# Nanobody mutations against the DUF6314 domain-containing protein from Rhodovibrio

Target sequence: MPVYDLCAFFVGRWAIVREIEDRRAGVRHVMRGSGTFALPSGDPAGLLYDETVTWRPAGQEMTGTRRYRIANLAGARAEVLFDDGRPFHALDLSAGTCAVHHDCPPDVYDGLYRVLDTDRFTVRWAVTGPRKDSVLMTTFKREP

Starting nanobody (VHH), numbered sequentially along the chain: EVQLVESGGGLVQAGGSLRLSCVASGIPVRDHLMAWYRQPPGNERDWVATIVREITKYADSVKGRFTVSRDNAKNTLYLQMNSLEPEDTATYYCWDRANKIWGQGTLVTVSS

Structure prediction before any mutation:
Amino acid sequence: MPVYDLCAFFVGRWAIVREIEDRRAGVRHVMRGSGTFALPSGDPAGLLYDETVTWRPAGQEMTGTRRYRIANLAGARAEVLFDDGRPFHALDLSAGTCAVHHDCPPDVYDGLYRVLDTDRFTVRWAVTGPRKDSVLMTTFKREP
Amino acid sequence: EVQLVESGGGLVQAGGSLRLSCVASGIPVRDHLMAWYRQPPGNERDWVATIVREITKYADSVKGRFTVSRDNAKNTLYLQMNSLEPEDTATYYCWDRANKIWGQGTLVTVSS
Repeated sequence: MPVYDLCAFFVGRWAIVREIEDRRAGVRHVMRGSGTFALPSGDPAGLLYDETVTWRPAGQEMTGTRRYRIANLAGARAEVLFDDGRPFHALDLSAGTCAVHHDCPPDVYDGLYRVLDTDRFTVRWAVTGPRKDSVLMTTFKREP
Repeated sequence: EVQLVESGGGLVQAGGSLRLSCVASGIPVRDHLMAWYRQPPGNERDWVATIVREITKYADSVKGRFTVSRDNAKNTLYLQMNSLEPEDTATYYCWDRANKIWGQGTLVTVSS
């Protein structure tokens, strides 16, 4: 589904299910939690993304957090940055999908965004490198 | 082809109220970040309020006095302005962030 206003699409709270296939270790994990795209105070120039997920490797609960900045919002386009402001990737959802790429030597991150409907999108990351071979499939479902 | 048309401005005494409207065409306001800005005489445009989905945000100077809302069936954005002060005197504009489109503005004058 095409998106014409990224800010309006992303803003709010999302339930997360993330499936990780670690092909190097031969294991699978399922993470569950929430992600929030928040408007900062003042003139809304961008969004702040915060997520918290949990999973149980070997029966012990683990917690993960992640933060990104969504900057330079212009219609269907934006720049996704790490928390410290370094570039992560560009984003354009005008077609409802976007292939993205990030080099983090020695690793390579290949991503695909897919908007399913007004309230659901997925992000798939393939991470490959000398010590990494994994696929992360995250499903976002909008919470009321 | 996107157009925003503001209305509801006028002369009002301090302490009074006004409701501004912004009728949109070419976009569904329900799916867009919409905002109100104002330009006091001889000054820059200042952000007033933002509405996106169910989220509203306000400049500190208007918090508690102004309320932004919309009617999706009428494709119309509103700004309810209460407890008006002379410092609220400005031309008020609505804005569609996605297309970077401004309305032509509506003048609000608050007299003491």

All structures and binding effects described here are computed predictions, and none has been measured.

## Trial 1: R97V

R97V comes out behind the starting design in the prediction, so the start remains the template, the best design so far. Arg97, in the binder's CDR3, donates a hydrogen bond to the backbone of Pro44 in a target loop. Valine rests against that proline, but its short, nonpolar side chain cannot donate a hydrogen bond. Nonpolar contact seems an inadequate replacement here.

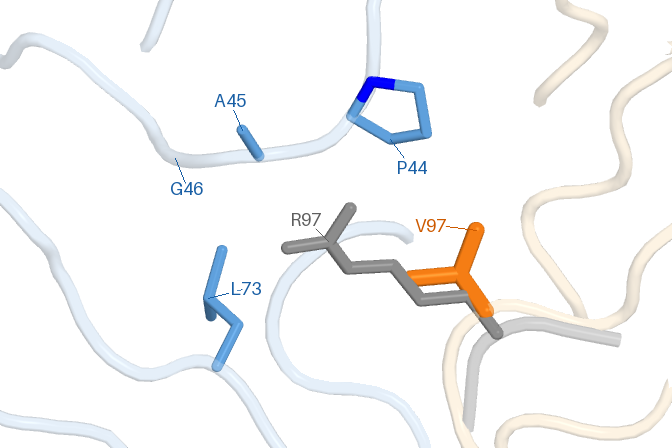
R97V near target Pro44, Ala45 and Leu73, with the old side chain in gray, the new one in orange and target residues in blue. Throughout, dashed lines are the polar contacts of just the one model drawn; the text goes by what most predictions agree on, which may be fewer bonds.

## Trial 2: D31N+R97G

With D31N+R97G, the prediction puts the binder far behind the template. Asp31 in CDR1 only grazes target Asp5 and Ala8, and asparagine neutralizes it with little change in shape. Glycine removes the side chain that bonds to target Pro44 and makes CDR3 more flexible. That looks like the more disruptive change, but the variant has no reliable modelled pose and the effects cannot be separated.

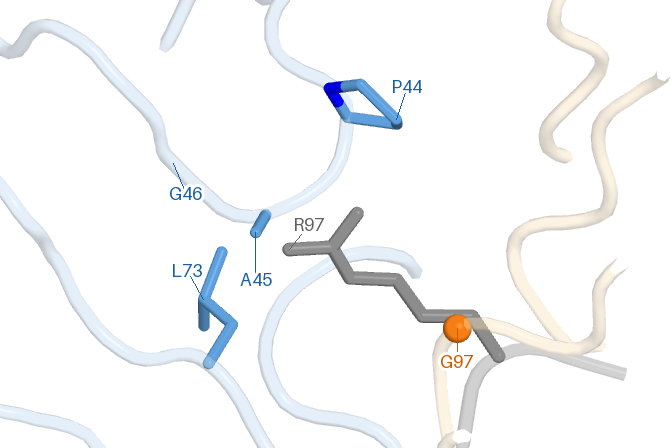
R97G beside target Pro44, Ala45, Gly46 and Leu73.

## Trial 3: H32F+R53Y

The pair H32F+R53Y comes out behind in the prediction. In CDR1, His32 sits at the edge of target Asp5 and Ala8, while phenylalanine lies more fully against Tyr4 and Asp5. In CDR2, Arg53 touches target Val11 and Arg142, and tyrosine retains only the Arg142 contact, though without the clash of positive charges.

Elsewhere, binder Leu33 leaves target Cys7 and binder Trp47 leaves target Asp43. These losses may outweigh the new aromatic contact and the relief of repulsion. The template is unchanged.

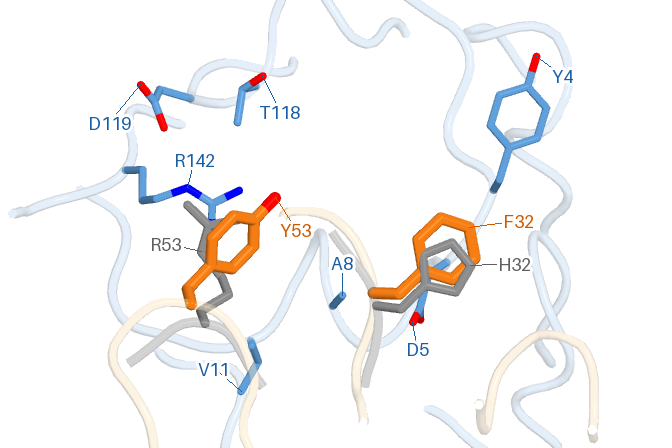
H32F+R53Y with target Tyr4, Asp5, Ala8, Val11 and Arg142.

## Trial 4: A98P

A98P also falls behind the template in the prediction. Either residue at this CDR3 position sits against target Asp5, and the variant even loses the unfavorable approach of binder Asp96 to that aspartate. The contacts therefore do not explain the result, although proline's restricted backbone might suit the loop poorly.

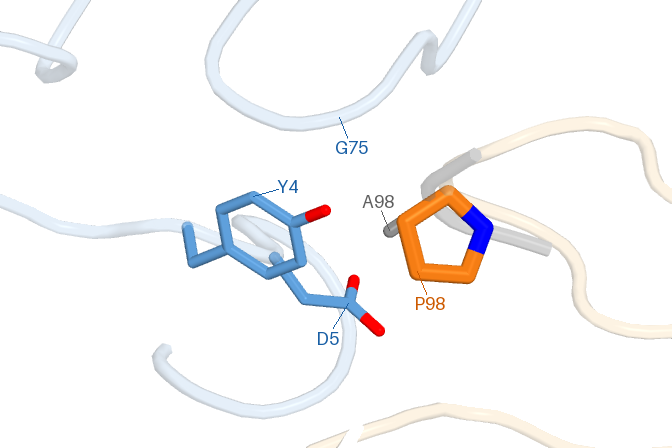
A98P next to target Tyr4, Asp5 and Gly75.

## Trial 5: D31G+H32N

The prediction places D31G+H32N far behind, and the template stays. Both original CDR1 residues lightly brush target Asp5 and Ala8. Gly31 still skims Ala8, while Asn32 makes no consistent contact.

The larger changes are indirect: binder Leu33 loses its backbone hydrogen bond to target Asp5, and binder Arg53 comes away from target Val11. Residues with little contact of their own may still hold their neighbors in position.

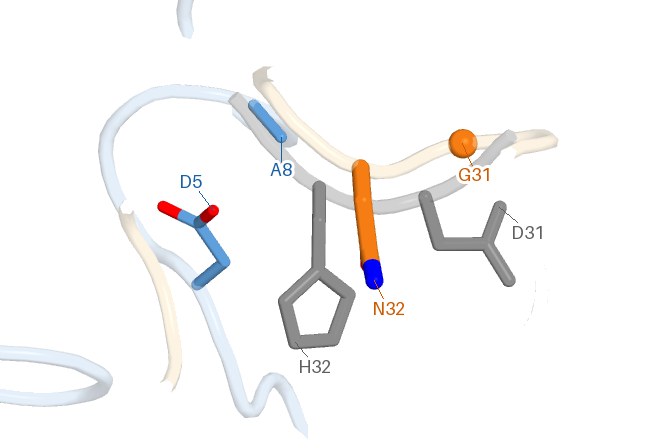
D31G+H32N near target Asp5 and Ala8.

## Trial 6: R53V

On its own, R53V comes out far behind in the prediction. The binder's Arg53 lies close to the target's Arg142, so removing its charge might seem helpful. However, arginine also has a long hydrocarbon stem, and this one lies against target Val11. Valine probably lacks the reach to replace it, though no dependable pose emerges to confirm that.

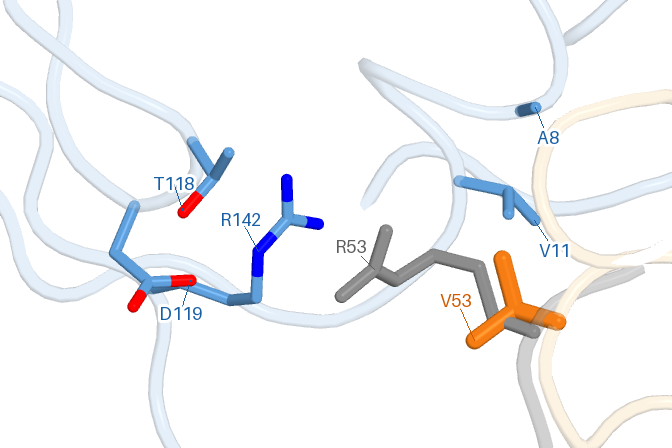
R53V with target Ala8, Val11 and Arg142.

## Trial 7: V52T+R53S

V52T+R53S trails the template by a large margin in the prediction. Val52 in CDR2 covers a small nonpolar patch formed by target Ala8 and Val11. Threonine puts a hydroxyl on that patch, while serine removes most of the neighboring Arg53 side chain. Either could weaken the fit, and the modelled placement is too uncertain to show new contacts.

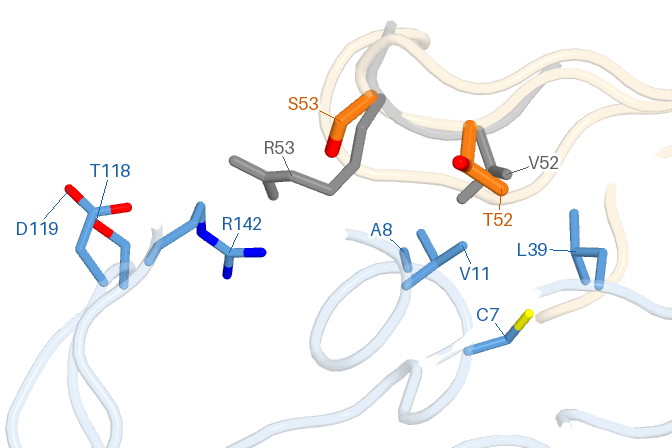
V52T+R53S facing target Cys7, Ala8, Val11 and Arg142.

## Trial 8: H32P

In the prediction, H32P comes out far behind, leaving the template as it is. His32 has only marginal contact with target Asp5 and Ala8, so lost contact hardly explains an effect this large. Proline may distort CDR1 just before Leu33, whose backbone bonds to target Asp5. With no settled pose for the variant, this remains an inference.

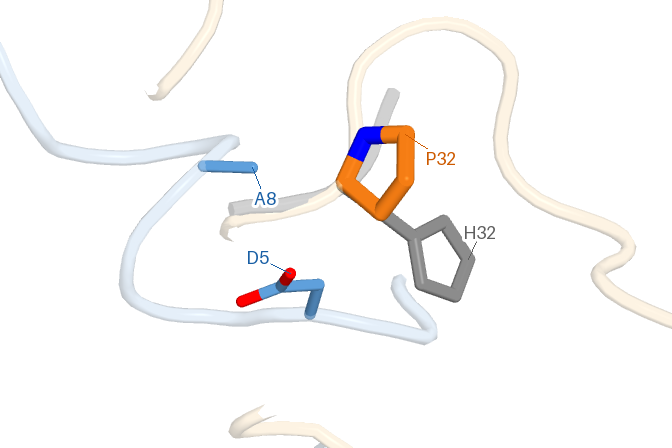
H32P beside target Asp5 and Ala8.

## Trial 9: V52K+A98P

Combining V52K+A98P leaves the binder far behind in the prediction, with no trustworthy pose. Lysine brings a long, charged side chain to where Val52 fits against nonpolar target Ala8 and Val11. Pro98 replaces the alanine beside target Asp5. Since A98P alone is less damaging, Lys52 probably adds a penalty, perhaps from crowding or burying its charge.

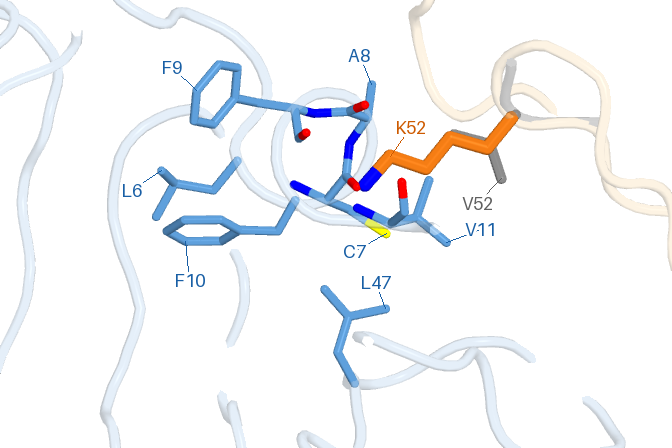
V52K, with the variant laid onto the earlier design's pose, near target Cys7, Ala8 and Val11.

## Trial 10: R53Y

R53Y by itself comes out far behind the template in the prediction, and the binder cannot be placed reliably. Tyrosine is large, but a rigid ring may not follow arginine's flexible path along target Val11 and Arg142. The same mutation fares less badly alongside H32F in trial 3, which suggests that Phe32 partly compensates.

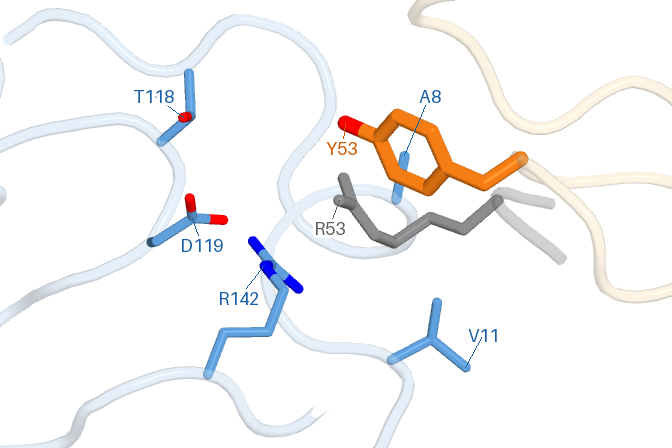
R53Y near target Ala8, Val11 and Arg142.

## Trial 11: R97A

The prediction has R97A coming out behind. Alanine gives up the hydrogen bond to the backbone of target Pro44 and has no stable contact with the target. Binder Leu33 gains contact with target Leu39, evidently too little to make up the loss. As with valine, a short nonpolar side chain seems ill suited to this CDR3 position, and the start is still the template.

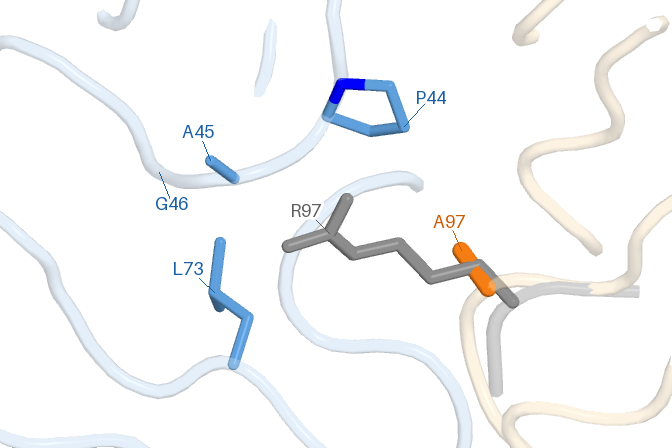
R97A alongside target Pro44, Ala45 and Leu73.

## Trial 12: R97K

R97K comes out far ahead in the prediction and becomes the template. Lysine preserves the hydrogen bond to the backbone of target Pro44, rests against that proline, and adds a salt bridge to target Asp43. Arginine is also positive, so the gain probably reflects geometry, with lysine's compact amino group fitting between the carboxylate and the backbone.

Nearby, binder Trp95 gains a hydrogen bond to target Asp43 and binder Thr50 meets target Gly42. Binder Leu33 loses contact with target Cys7, as does binder Trp47 with target Asp43.

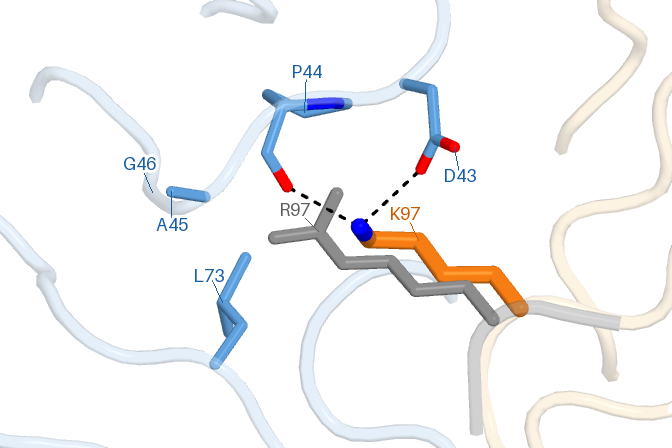
R97K with target Asp43, Pro44 and Leu73.

## Trial 13: D31F+H32Y

Added to the Lys97 template, D31F+H32Y comes out ahead in the prediction, and both mutations carry forward. Where binder Asp31 only grazes target Asp5 and Ala8, Phe31 reaches Thr118 in another target loop. Tyr32 keeps the contact with target Asp5 that His32 makes in this template.

The variant no longer holds binder Asp96 close to target Asp5, though it also loses the bond from binder Trp95 to target Asp43. Broader aromatic contact and less negative charge near Asp5 could both help, and neither mutation can take sole credit.

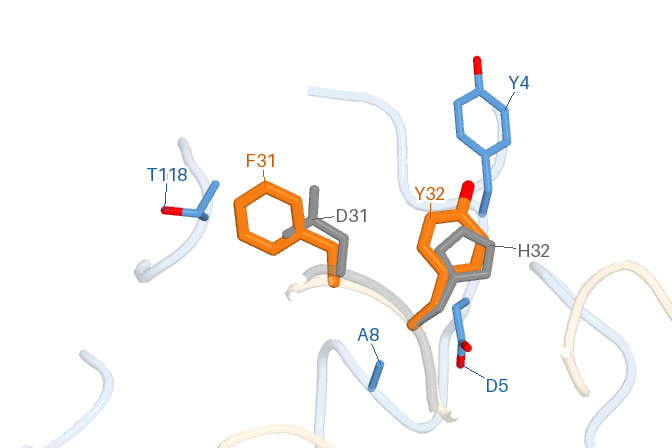
D31F+H32Y near target Tyr4, Asp5, Ala8 and Thr118.

## Trial 14: R53Y+K97S

Against the new template, R53Y+K97S comes out far behind in the prediction and is dropped. Here binder Arg53 hydrogen-bonds to the backbone of target Ala8 as well as touching Val11. Tyrosine is unlikely to reproduce that geometry, and serine at position 97 cannot form lysine's salt bridge to target Asp43. No clear pose results, and both substitutions plausibly contribute.

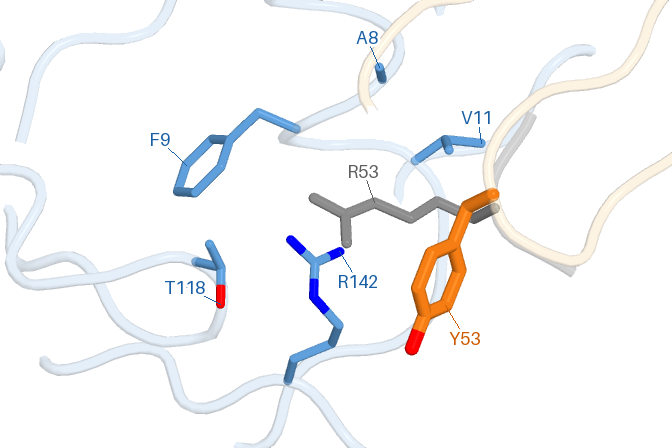
R53Y beside target Ala8, Val11 and Arg142.

## Trial 15: L33F+K57L

L33F+K57L moves ahead in the prediction and is adopted as the template. In CDR1, Phe33 keeps the backbone hydrogen bond to target Asp5. Leucine's side chain touches target Pro44, whereas the larger ring spans Cys7, Asp43 and Pro44, linking the target's helix and loop.

In CDR2, Lys57 bonds to the backbone of target Leu39 and lies along Leu39, Ser41 and Gly42. Leu57 retains just a nonpolar contact with Leu39. Binder Trp95 regains its bond to target Asp43, and binder Lys97 shifts its packing from target Pro44 to Cys7. Fuller packing around Phe33 is a plausible cause, but the mutations are only tested together.

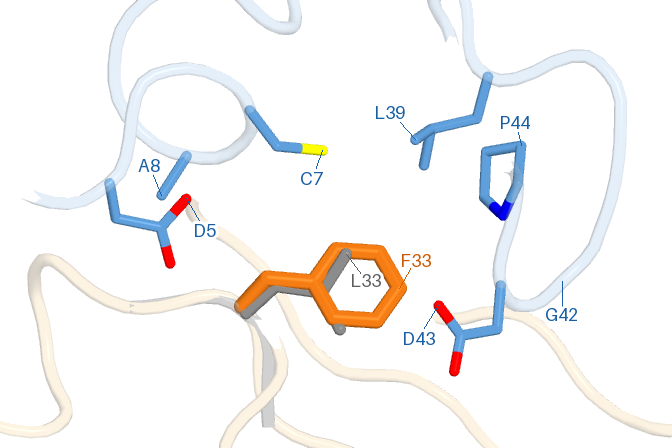
L33F with target Asp5, Cys7, Asp43 and Pro44.

## Trial 16: T50S+K97N

With T50S+K97N, the design comes out behind in the prediction, and the template is kept. Thr50 in CDR2 hydrogen-bonds to the backbone of target Gly42, while serine holds no lasting contact despite keeping a hydroxyl. The shorter, neutral Asn97 touches target Pro44 but loses lysine's backbone hydrogen bond there, its salt bridge to Asp43 and its contact with Cys7.

Binder Phe33 also pulls away from target Cys7 and Asp43, and framework Tyr37 loses its hydrogen bond to Asp43. The whole network around that aspartate appears to loosen.

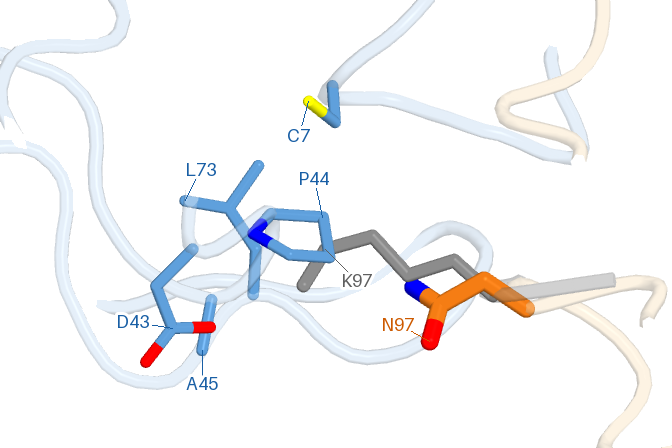
K97N near target Cys7, Asp43 and Pro44.

## Trial 17: F31W

F31W comes out about level with the template in the prediction, so Phe31 stays. Tryptophan rests on target Thr118 just as phenylalanine does. Its larger ring system finds no new partner, which suggests that extra area adds little at this CDR1 position.

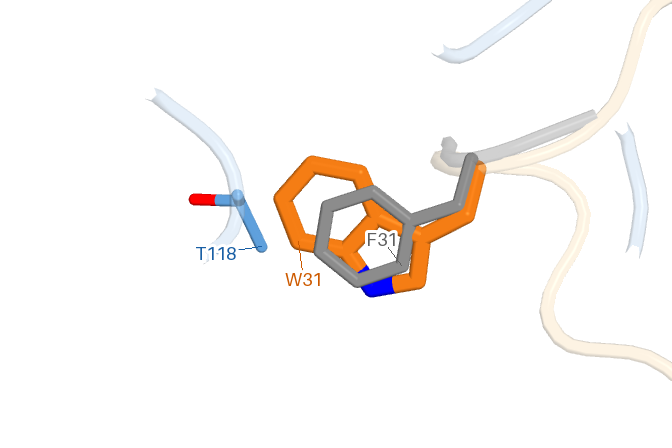
F31W beside target Thr118.

## Trial 18: F31Y

The prediction likewise shows no real change for F31Y, and the template stands. Tyrosine keeps the contact with target Thr118, and its hydroxyl forms no hydrogen bond to the target. The ring appears to supply what this contact needs.

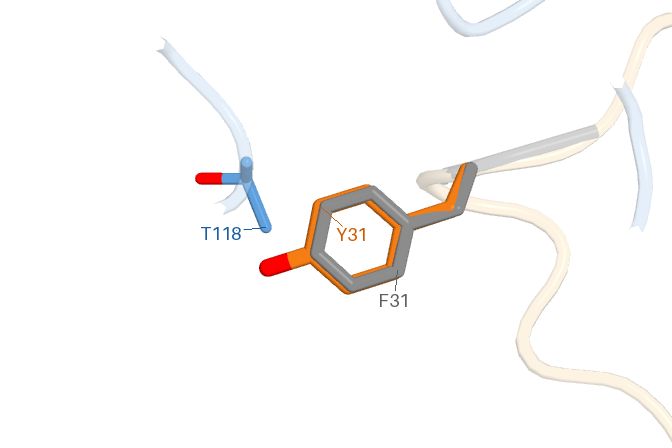
F31Y beside target Thr118.

## The best design

The best design is the trial 15 template, carrying D31F+H32Y+L33F+K57L+R97K. It comes out far ahead of the start in the prediction, and its interface is modelled with confidence.

Final sequence: EVQLVESGGGLVQAGGSLRLSCVASGIPVRFYFMAWYRQPPGNERDWVATIVREITLYADSVKGRFTVSRDNAKNTLYLQMNSLEPEDTATYYCWDKANKIWGQGTLVTVSS

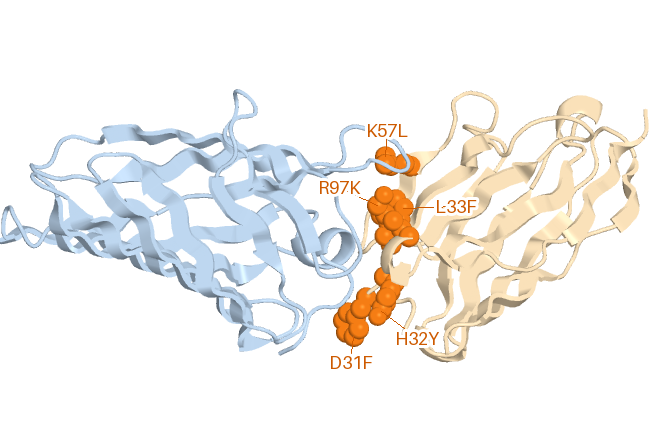
The whole final complex, with the target in pale blue, the binder in pale orange and the side chains that differ from the start as orange spheres.

## What this target wants from a binder

The predictions favor a binder that grips the target's Gly42 to Pro44 loop while covering Asp5, Cys7, Ala8 and Val11. The clearest preference is lysine at binder position 97, pairing with target Asp43 and bonding to the Pro44 backbone. Binder Tyr37, Trp95 and Thr50 add hydrogen bonds to this loop, and Trp47 lies against it.

In CDR1, the favored design has aromatic residues at positions 31 to 33. Phenylalanine, tyrosine and tryptophan perform similarly at 31, while the evidence for Tyr32 and Phe33 comes from paired mutations. In CDR2, it has nonpolar Val52 and Ile55 over the target's Ala8 and Val11 patch, and Leu57 against target Leu39. Arg53 is preferred to every replacement tried, despite the nearby target Arg142.

The predictions argue against short side chains at binder position 97, proline at 32 or 98, and shrinking 31 and 32 together. Polar or charged residues at 52 also look unfavorable, though they are only tested in combination.